Nanobody binder design against ribonuclease VapC

The target was ribonuclease VapC from Haemophilus influenzae.

Target sequence: MLKYMLDTNIVIYVIKRRPLEILSRFNQNAGKMCVSSITVAELYYGAEKSEYPERNIAVIEDFLSRLTILDYQPKHAAHFGNIKAELSKQGKLIGENDIHIAAHARSEGLILVSNNLREFERVIALRTENWV

Starting nanobody, numbered sequentially like the target: QVQLVESGGGLVQPGGSLRLSCAASRSLSDFIAVGWYRQAPGKERESVASHFDDGSTYYADSVKGRFTISRDNAKNTVYLQMNSLKPEDTAVYYCTTLDLVTIKTSWGQGTQVTVSS

Computed backbone of the complex, before any changes:
């Protein structure tokens, strides 16, 4: 049963730095972790604009093969509308894709794992953990 | 629409306790989550604690072990028991809900908590 959604930043951090603490968490939570298809899109963009796109795509695909990828659907978009409107009323938005990912996690009842929780602290009813 | 009325705020010394209450105008079963947010002067609003429709709870790291969220469904009321209060807990505390069907958020008007010597 899925429990955790990883945000884009934590995925990039793990791919590049391979920190022992997070890798230990991955082992403990095998089969319980997912990413949004929005994160997948961001990873492909990063690879395509890099100096070695083919190599970096292969790295990303190998990493993703161990995770569940959740499709972004209209029910998640309903949460996006609410989150973006609420953040806009407070006068400070976060990155557009971060709002989509927060909406995805909240709609699915998942814990959003990020190494930078400050961006998500204003999102109502979002469970978060920092694994760094 | 839902009306949320907070109470129980006040002035307390460091190490003290307060219990906040939030009375909702509708059944708490109408919500994915009910919870508490706070905003200190000059800072952004931040999550404090939430109680979800699956019975689970969430606490911000800064309050874990000190604060407890609970609910009384018969009274449509959510509580925040705040123990071992610190000056850093000084803020306006807002009751919040996320509607199960409409996916709309609601906020109370807030109650002031001040932790000072």
């Amino acid at each position: 049963m899925l429990k955790y959604m990883l945000d884009t930043n934590i995925v990039i951090y793990v791919i590049k730095r391979r920190p022992l603490e997070i890798l230990s968490r991955f082992n403990q939570n095998a089969g319980k972790m997912c990413v949004s298809s929005i994160t997948v899109a961001e990873l492909y963009y990063g690879a395509e604009k890099s100096e070695y796109p083919e190599r970096n795509i292969a790295v990303i695909e190998d990493f993703l093969s161990r995770l569940t990828i959740l499709d972004y659907q209209p029910k998640h978009a309903a949460h996006f509308g609410n989150i973006k409107a609420e953040l806009s009323k407070q006068g400070k938005l976060i990155g557009e894709n971060d709002i989509h990912i927060a909406a995805h996690a909240r709609s699915e009842g998942l814990i959003l794992v990020s190494n930078n929780l400050r961006e998500f602290e204003r999102v109502i009813a979002l469970r978060t953990e920092n694994w760094v | 629409q839902v009306q949320l009325v907070e109470s129980g705020g006040g002035l307390v010394q460091p190490g003290g306790s307060l219990r906040l209450s939030c009375a909702a105008s509708r059944s708490l079963s109408d919500f994915i989550a009910v919870g508490w947010y706070r905003q200190a002067p000059g800072k952004e609003r931040e999550s404090v604690a939430s109680h979800f429709d699956d019975g689970s709870t969430y606490y911000a790291d800064s309050v874990k072990g000190r604060f407890t969220i609970s609910r009384d469904n018969a009274k449509n009321t959510v509580y925040l028991q705040m123990n071992s209060l610190k000056p850093e807990d000084t803020a306006v505390y807002y009751c919040t809900t996320l509607d199960l069907v409409t996916i709309k958020t609601s906020w109370g008007q807030g109650t002031q908590v001040t932790v000072s010597s």

All structures and binding outcomes here are computed predictions, not experimental measurements.

Trial 1. The replacements were I32->T, Y58->Q and T105->S. In CDR1, I32 grazed target H79; in CDR2, Y58 lay against target R127 and hydrogen-bonded to T128; in CDR3, T105 hydrogen-bonded to target N82 and E86. The calculation favored the variant, which became the baseline. S105 kept both bonds, T32 brushed target A125, and Q58 bonded to the target backbone at L126 and T128. That backbone recognition may have helped, though no replacement was tested alone.

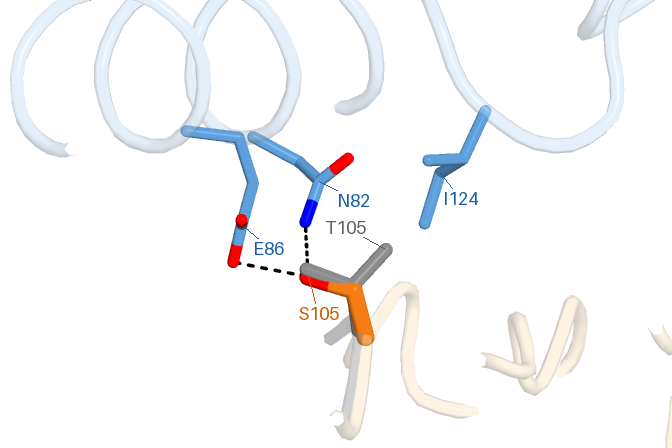
T105->S beside target N82, E86 and I124, with the old side chain gray, the new one orange and target residues blue. The close-ups each come from a single predicted structure, whose polar contacts are dashed; the discussion ignores those that don't recur across predictions.

Trial 2. A33->V was combined with I103->Q and K104->R in CDR3. A33 rested on target A125, I103 covered A78, H79 and N82, and K104 skimmed N82. By the model, the variant was far less likely to bind. No reliable pose emerged, so the loss of a hydrophobic contact at 103 was only a possible explanation.

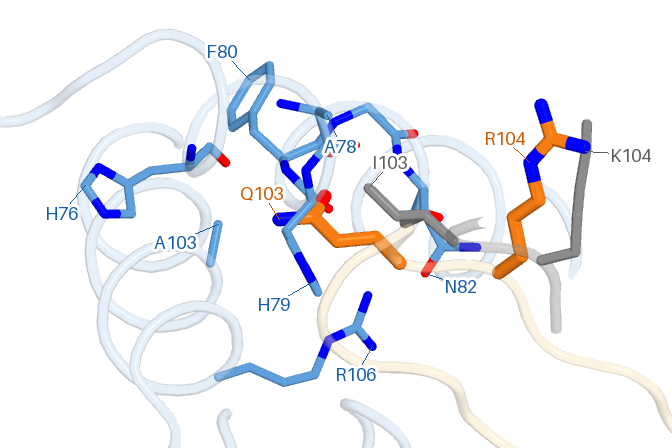
I103->Q and K104->R overlaid on the baseline pose, near target A78, H79, N82 and R106.

Trial 3. A33->V came with L98->Y and S105->E. Besides A33, CDR3 residue L98 sat on target A125, also reaching R106, while S105 bonded to N82 and E86. The predicted effect was strongly negative. Y98 shifted to target I124, E105 lay near E86, and framework W107 lost its contacts with both. Repulsion between the glutamates probably contributed.

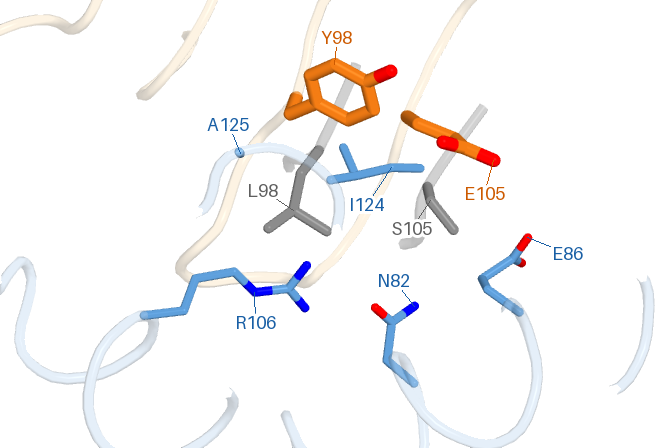
S105->E and L98->Y with target N82, E86, R106, I124 and A125.

Trial 4. The replacements were D53->L, T96->P and S105->M. D53 in CDR2 formed a salt bridge with target R127, T96 in CDR3 grazed I124, and S105 bonded to N82 and E86. The variant scored far below the baseline and could not be placed with confidence. Leucine and methionine cannot reproduce those polar interactions, and proline may have distorted the base of CDR3.

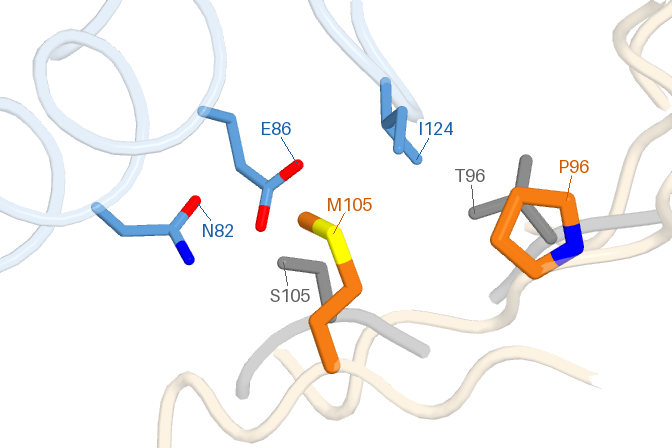
S105->M and T96->P with target N82, E86 and I124.

Trial 5. F31->H changed a CDR1 residue without persistent target contact, and K104->R one that just reached target N82. The variant was expected to be a stronger binder and became the baseline. Neither new side chain engaged the target steadily. L98 gained contact with target I124 while some backbone hydrogen bonds were lost, leaving the gain unexplained.

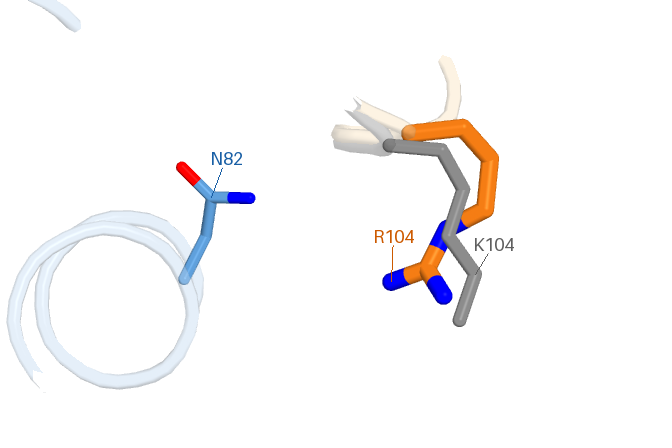
K104->R near target N82.

Trial 6. L100->K and S105->T altered CDR3, where L100 leaned on target R106 and S105 bonded to N82 and E86. The predicted effect was about neutral, and the baseline stayed. K100 made no lasting contact, while T105 bonded to N82 and lay against E86. The leucine appeared dispensable, though small gains elsewhere could have masked its loss.

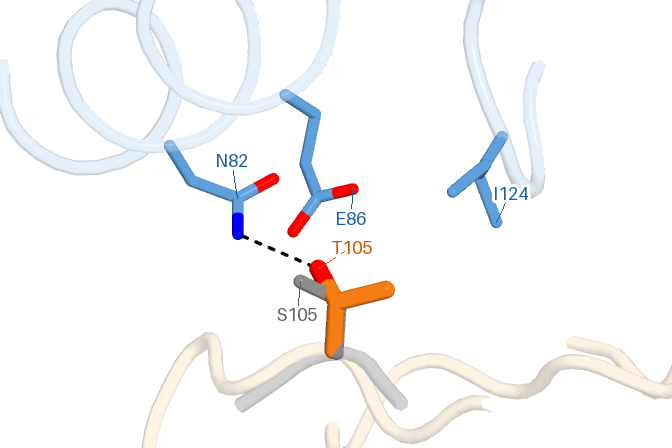
S105->T with target N82, E86 and I124.

Trial 7. D53->N, T97->R and L98->K came together. D53 paired with target R127, T97 in CDR3 brushed I124, and L98 nestled against R106, I124 and A125. The calculation strongly disfavored the combination. N53 lost the salt bridge and R97 found no steady partner. K98 gained a salt bridge to target E86 but brought positive charge near R106. That repulsion and the lost aspartate may have outweighed the new pairing.

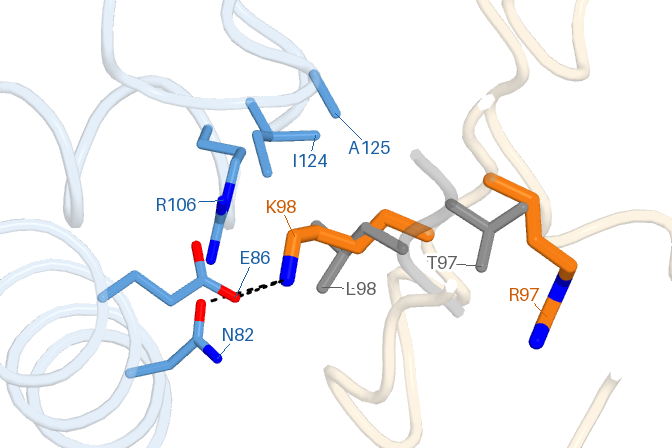
L98->K and T97->R with target N82, E86, R106, I124 and A125.

Trial 8. The replacements were A33->K, F52->N and S105->D. A33 touched target A125, F52 in CDR2 spanned A125, L126 and R127, and S105 bonded to N82 and E86. The model made binding far less likely and gave no dependable pose. Crowding by lysine, loss of the aromatic ring and an acid facing target E86 were all plausible causes.

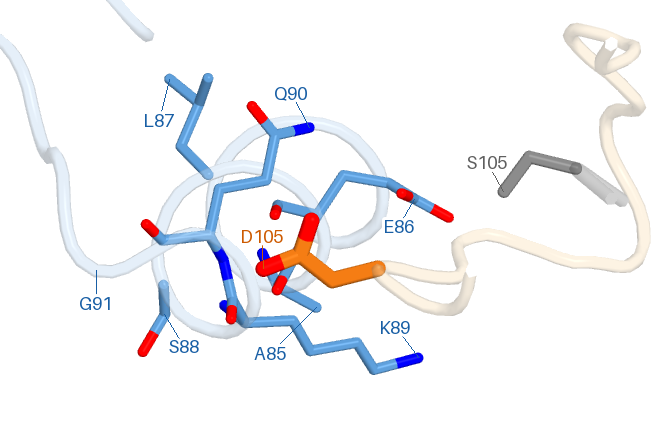
S105->D overlaid on the baseline pose, beside target residues A85 to G91.

Trial 9. A33->G, F52->L and L98->F changed residues that all met target A125, with F52 also covering L126 and R127, and L98 reaching R106 and I124. A much weaker binder was expected. G33 lost contact, L52 no longer reached L126, and F98 exchanged I124 for target H79. Shape, and not just hydrophobicity, seemed to matter around this patch.

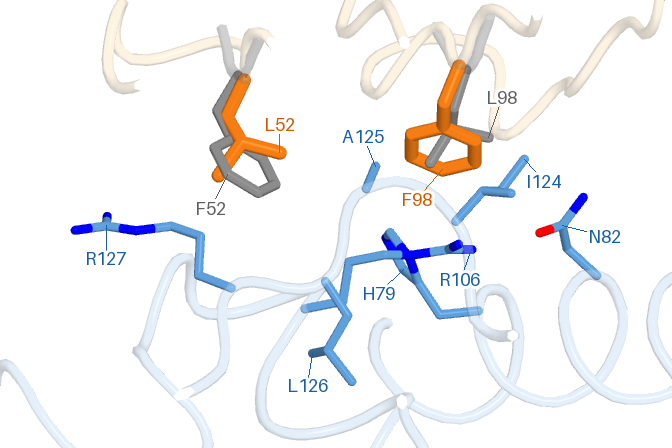
L98->F and F52->L with target H79, R106 and I124 to R127.

Trial 10. A33->G was joined by T96->I and L100->P. The old side chains lay on target A125, lightly on I124, and on R106, respectively. This variant scored below the baseline. G33 only skimmed A125, I96 added no real packing, and P100 merely brushed target H79. Thinner coverage of A125 or a constrained CDR3 could have been responsible.

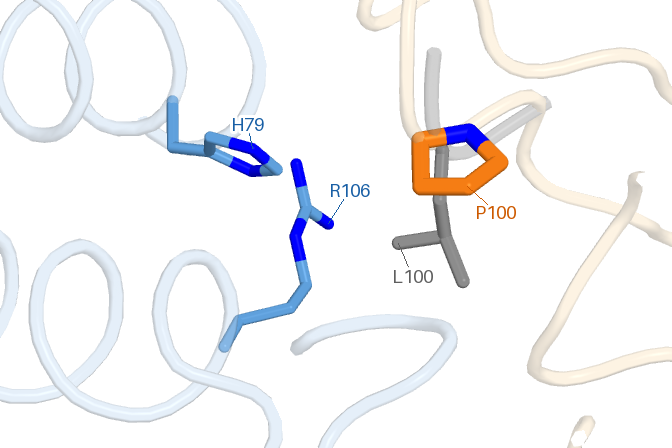
L100->P with target H79 and R106.

Trial 11. A33->M and F52->Q replaced the alanine on target A125 and the ring across A125 to R127. The predicted effect was large and negative. M33 still met A125, but Q52 made only glancing contacts, and binder L98 came away from I124 and A125. Glutamine was probably a poor substitute for the flat ring, and methionine may have displaced its neighbors.

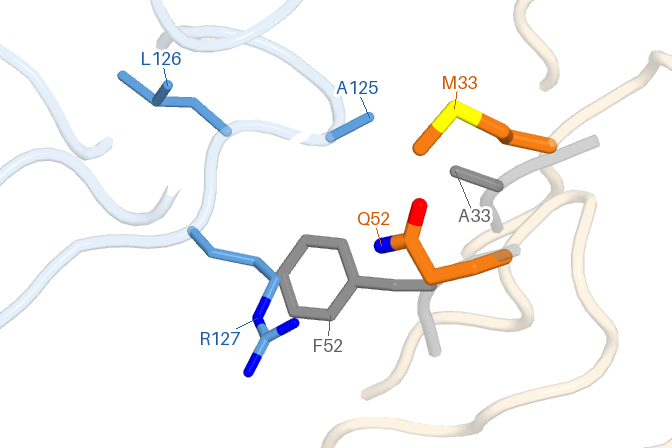
F52->Q and A33->M with target A125, L126 and R127.

Trial 12. The replacements were A33->V, S56->W and I103->V. A33 rested on target A125, S56 in CDR2 hardly reached R127, and I103 covered A78, H79 and N82. By the model, the variant was more likely to bind, and it became the baseline. The valines preserved their predecessors' contacts, W56 settled against R127, and binder Y37, Q58 and L100 gained hydrogen bonds. An indole against arginine is often favorable and may have helped. Evidently valine at 33 was tolerable, which pointed to its companions in trials 2 and 3.

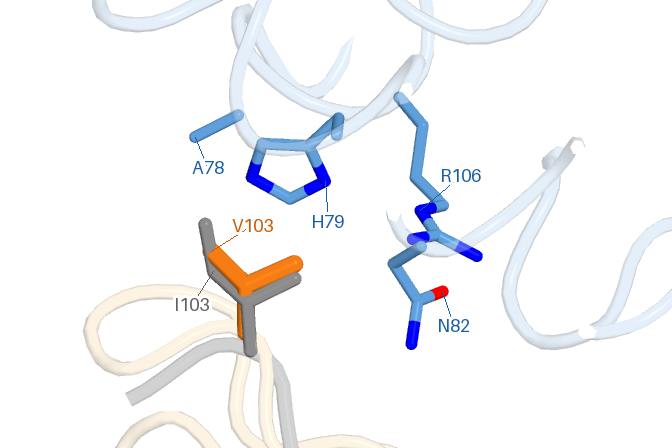
I103->V with target A78, H79, N82 and R106.

Trial 13. D54->E lengthened a CDR2 residue salt-bridged to target R127, and S105->P removed the hydroxyl serving N82 and E86. The variant was heavily disfavored by the calculation. E54 lost contact despite keeping its charge, P105 only grazed the serine's partners, and binder Y37 and W107 lost hydrogen bonds. Both sites seemed to depend on precise geometry.

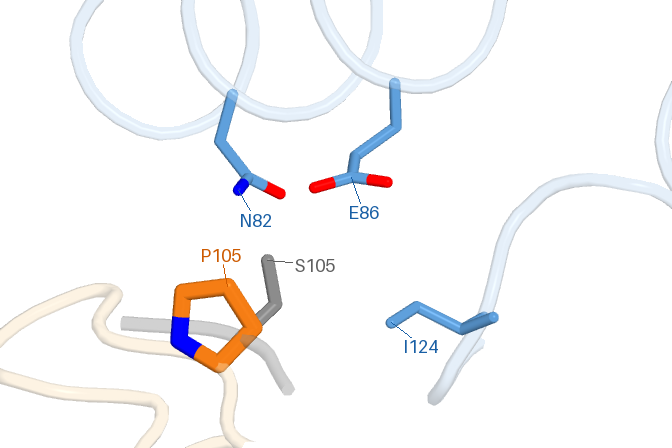
S105->P with target N82, E86 and I124.

Trial 14. V33->T, D54->N and T97->D were combined. V33 sat on target A125, D54 paired with R127, and T97 brushed I124. The variant was expected to bind much more weakly. T33 and D97 kept similar contacts, but N54 lost the salt bridge. That was the clearest suspect, though added polarity at 33 or charge at 97 could also have hurt.

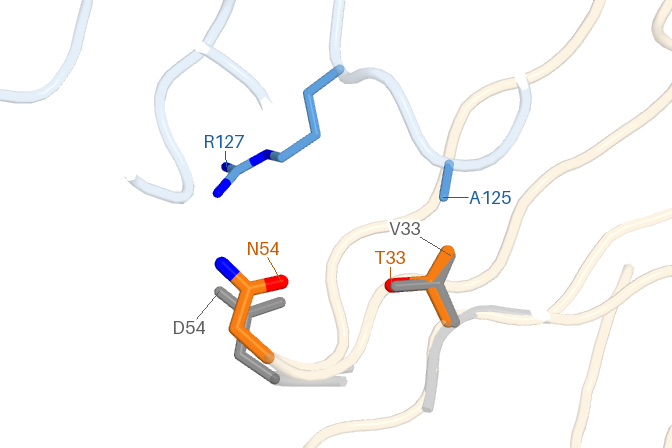
V33->T and D54->N with target A125 and R127.

Trial 15. The replacements were D53->Q, W56->K and S105->H. D53 and W56 both engaged target R127, and S105 bonded to N82 and E86. The variant fell far below the baseline in the prediction. H105 retained those bonds, but Q53 and K56 scarcely reached R127, and binder Y37 lost bonds to the target backbone at E121 and V123. Losing the grip on R127 probably mattered, although histidine's bulk may have contributed.

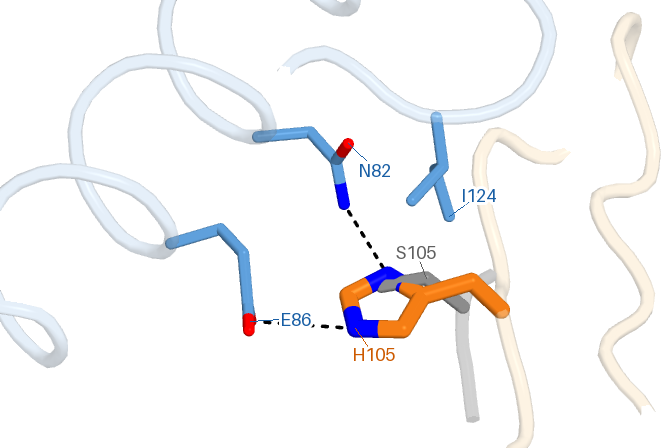
S105->H with target N82, E86 and I124.

The best design was that of trial 12, which scored far above the start and had a confidently predicted interface. It carried F31->H, I32->T, A33->V, S56->W, Y58->Q, I103->V, K104->R and T105->S.

Final sequence: QVQLVESGGGLVQPGGSLRLSCAASRSLSDHTVVGWYRQAPGKERESVASHFDDGWTQYADSVKGRFTISRDNAKNTVYLQMNSLKPEDTAVYYCTTLDLVTVRSSWGQGTQVTVSS

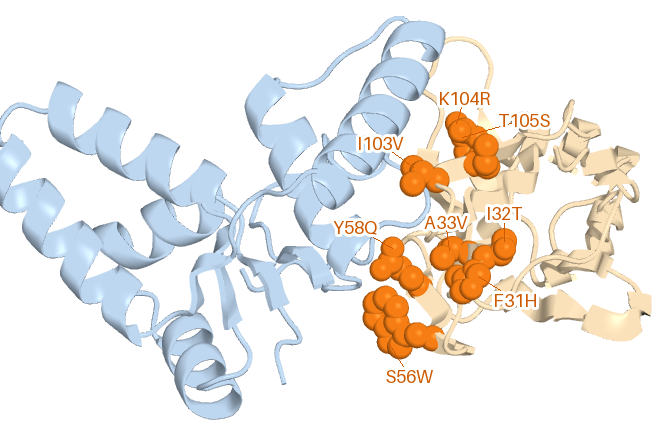
The final complex, with the target pale blue, the binder pale orange and side chains differing from the start as orange spheres.

The predictions favored surrounding target R127 with short acids, binder D53 and D54, and aromatic rings, F52 and W56. Around target A125 they favored a compact nonpolar residue at 33, alanine or valine, with leucine at 98. Isoleucine or valine at 103 suited the target helix at A78 to N82, and serine or threonine at 105 suited N82 and E86. Binder Y37 and Q58 bonded to the target backbone between E121 and T128. Framework E44 paired with target K92 and R122, and W107 linked E86 and I124, although these framework residues were never varied.

The calculations argued against neutralizing the CDR2 aspartates or lengthening D54, removing the ring at 52, and placing glycine or long side chains at 33. They also disfavored lysine or aromatics at 98, acidic or bulky residues at 105, and prolines in CDR3. Because replacements always came in groups, these preferences remained inferences.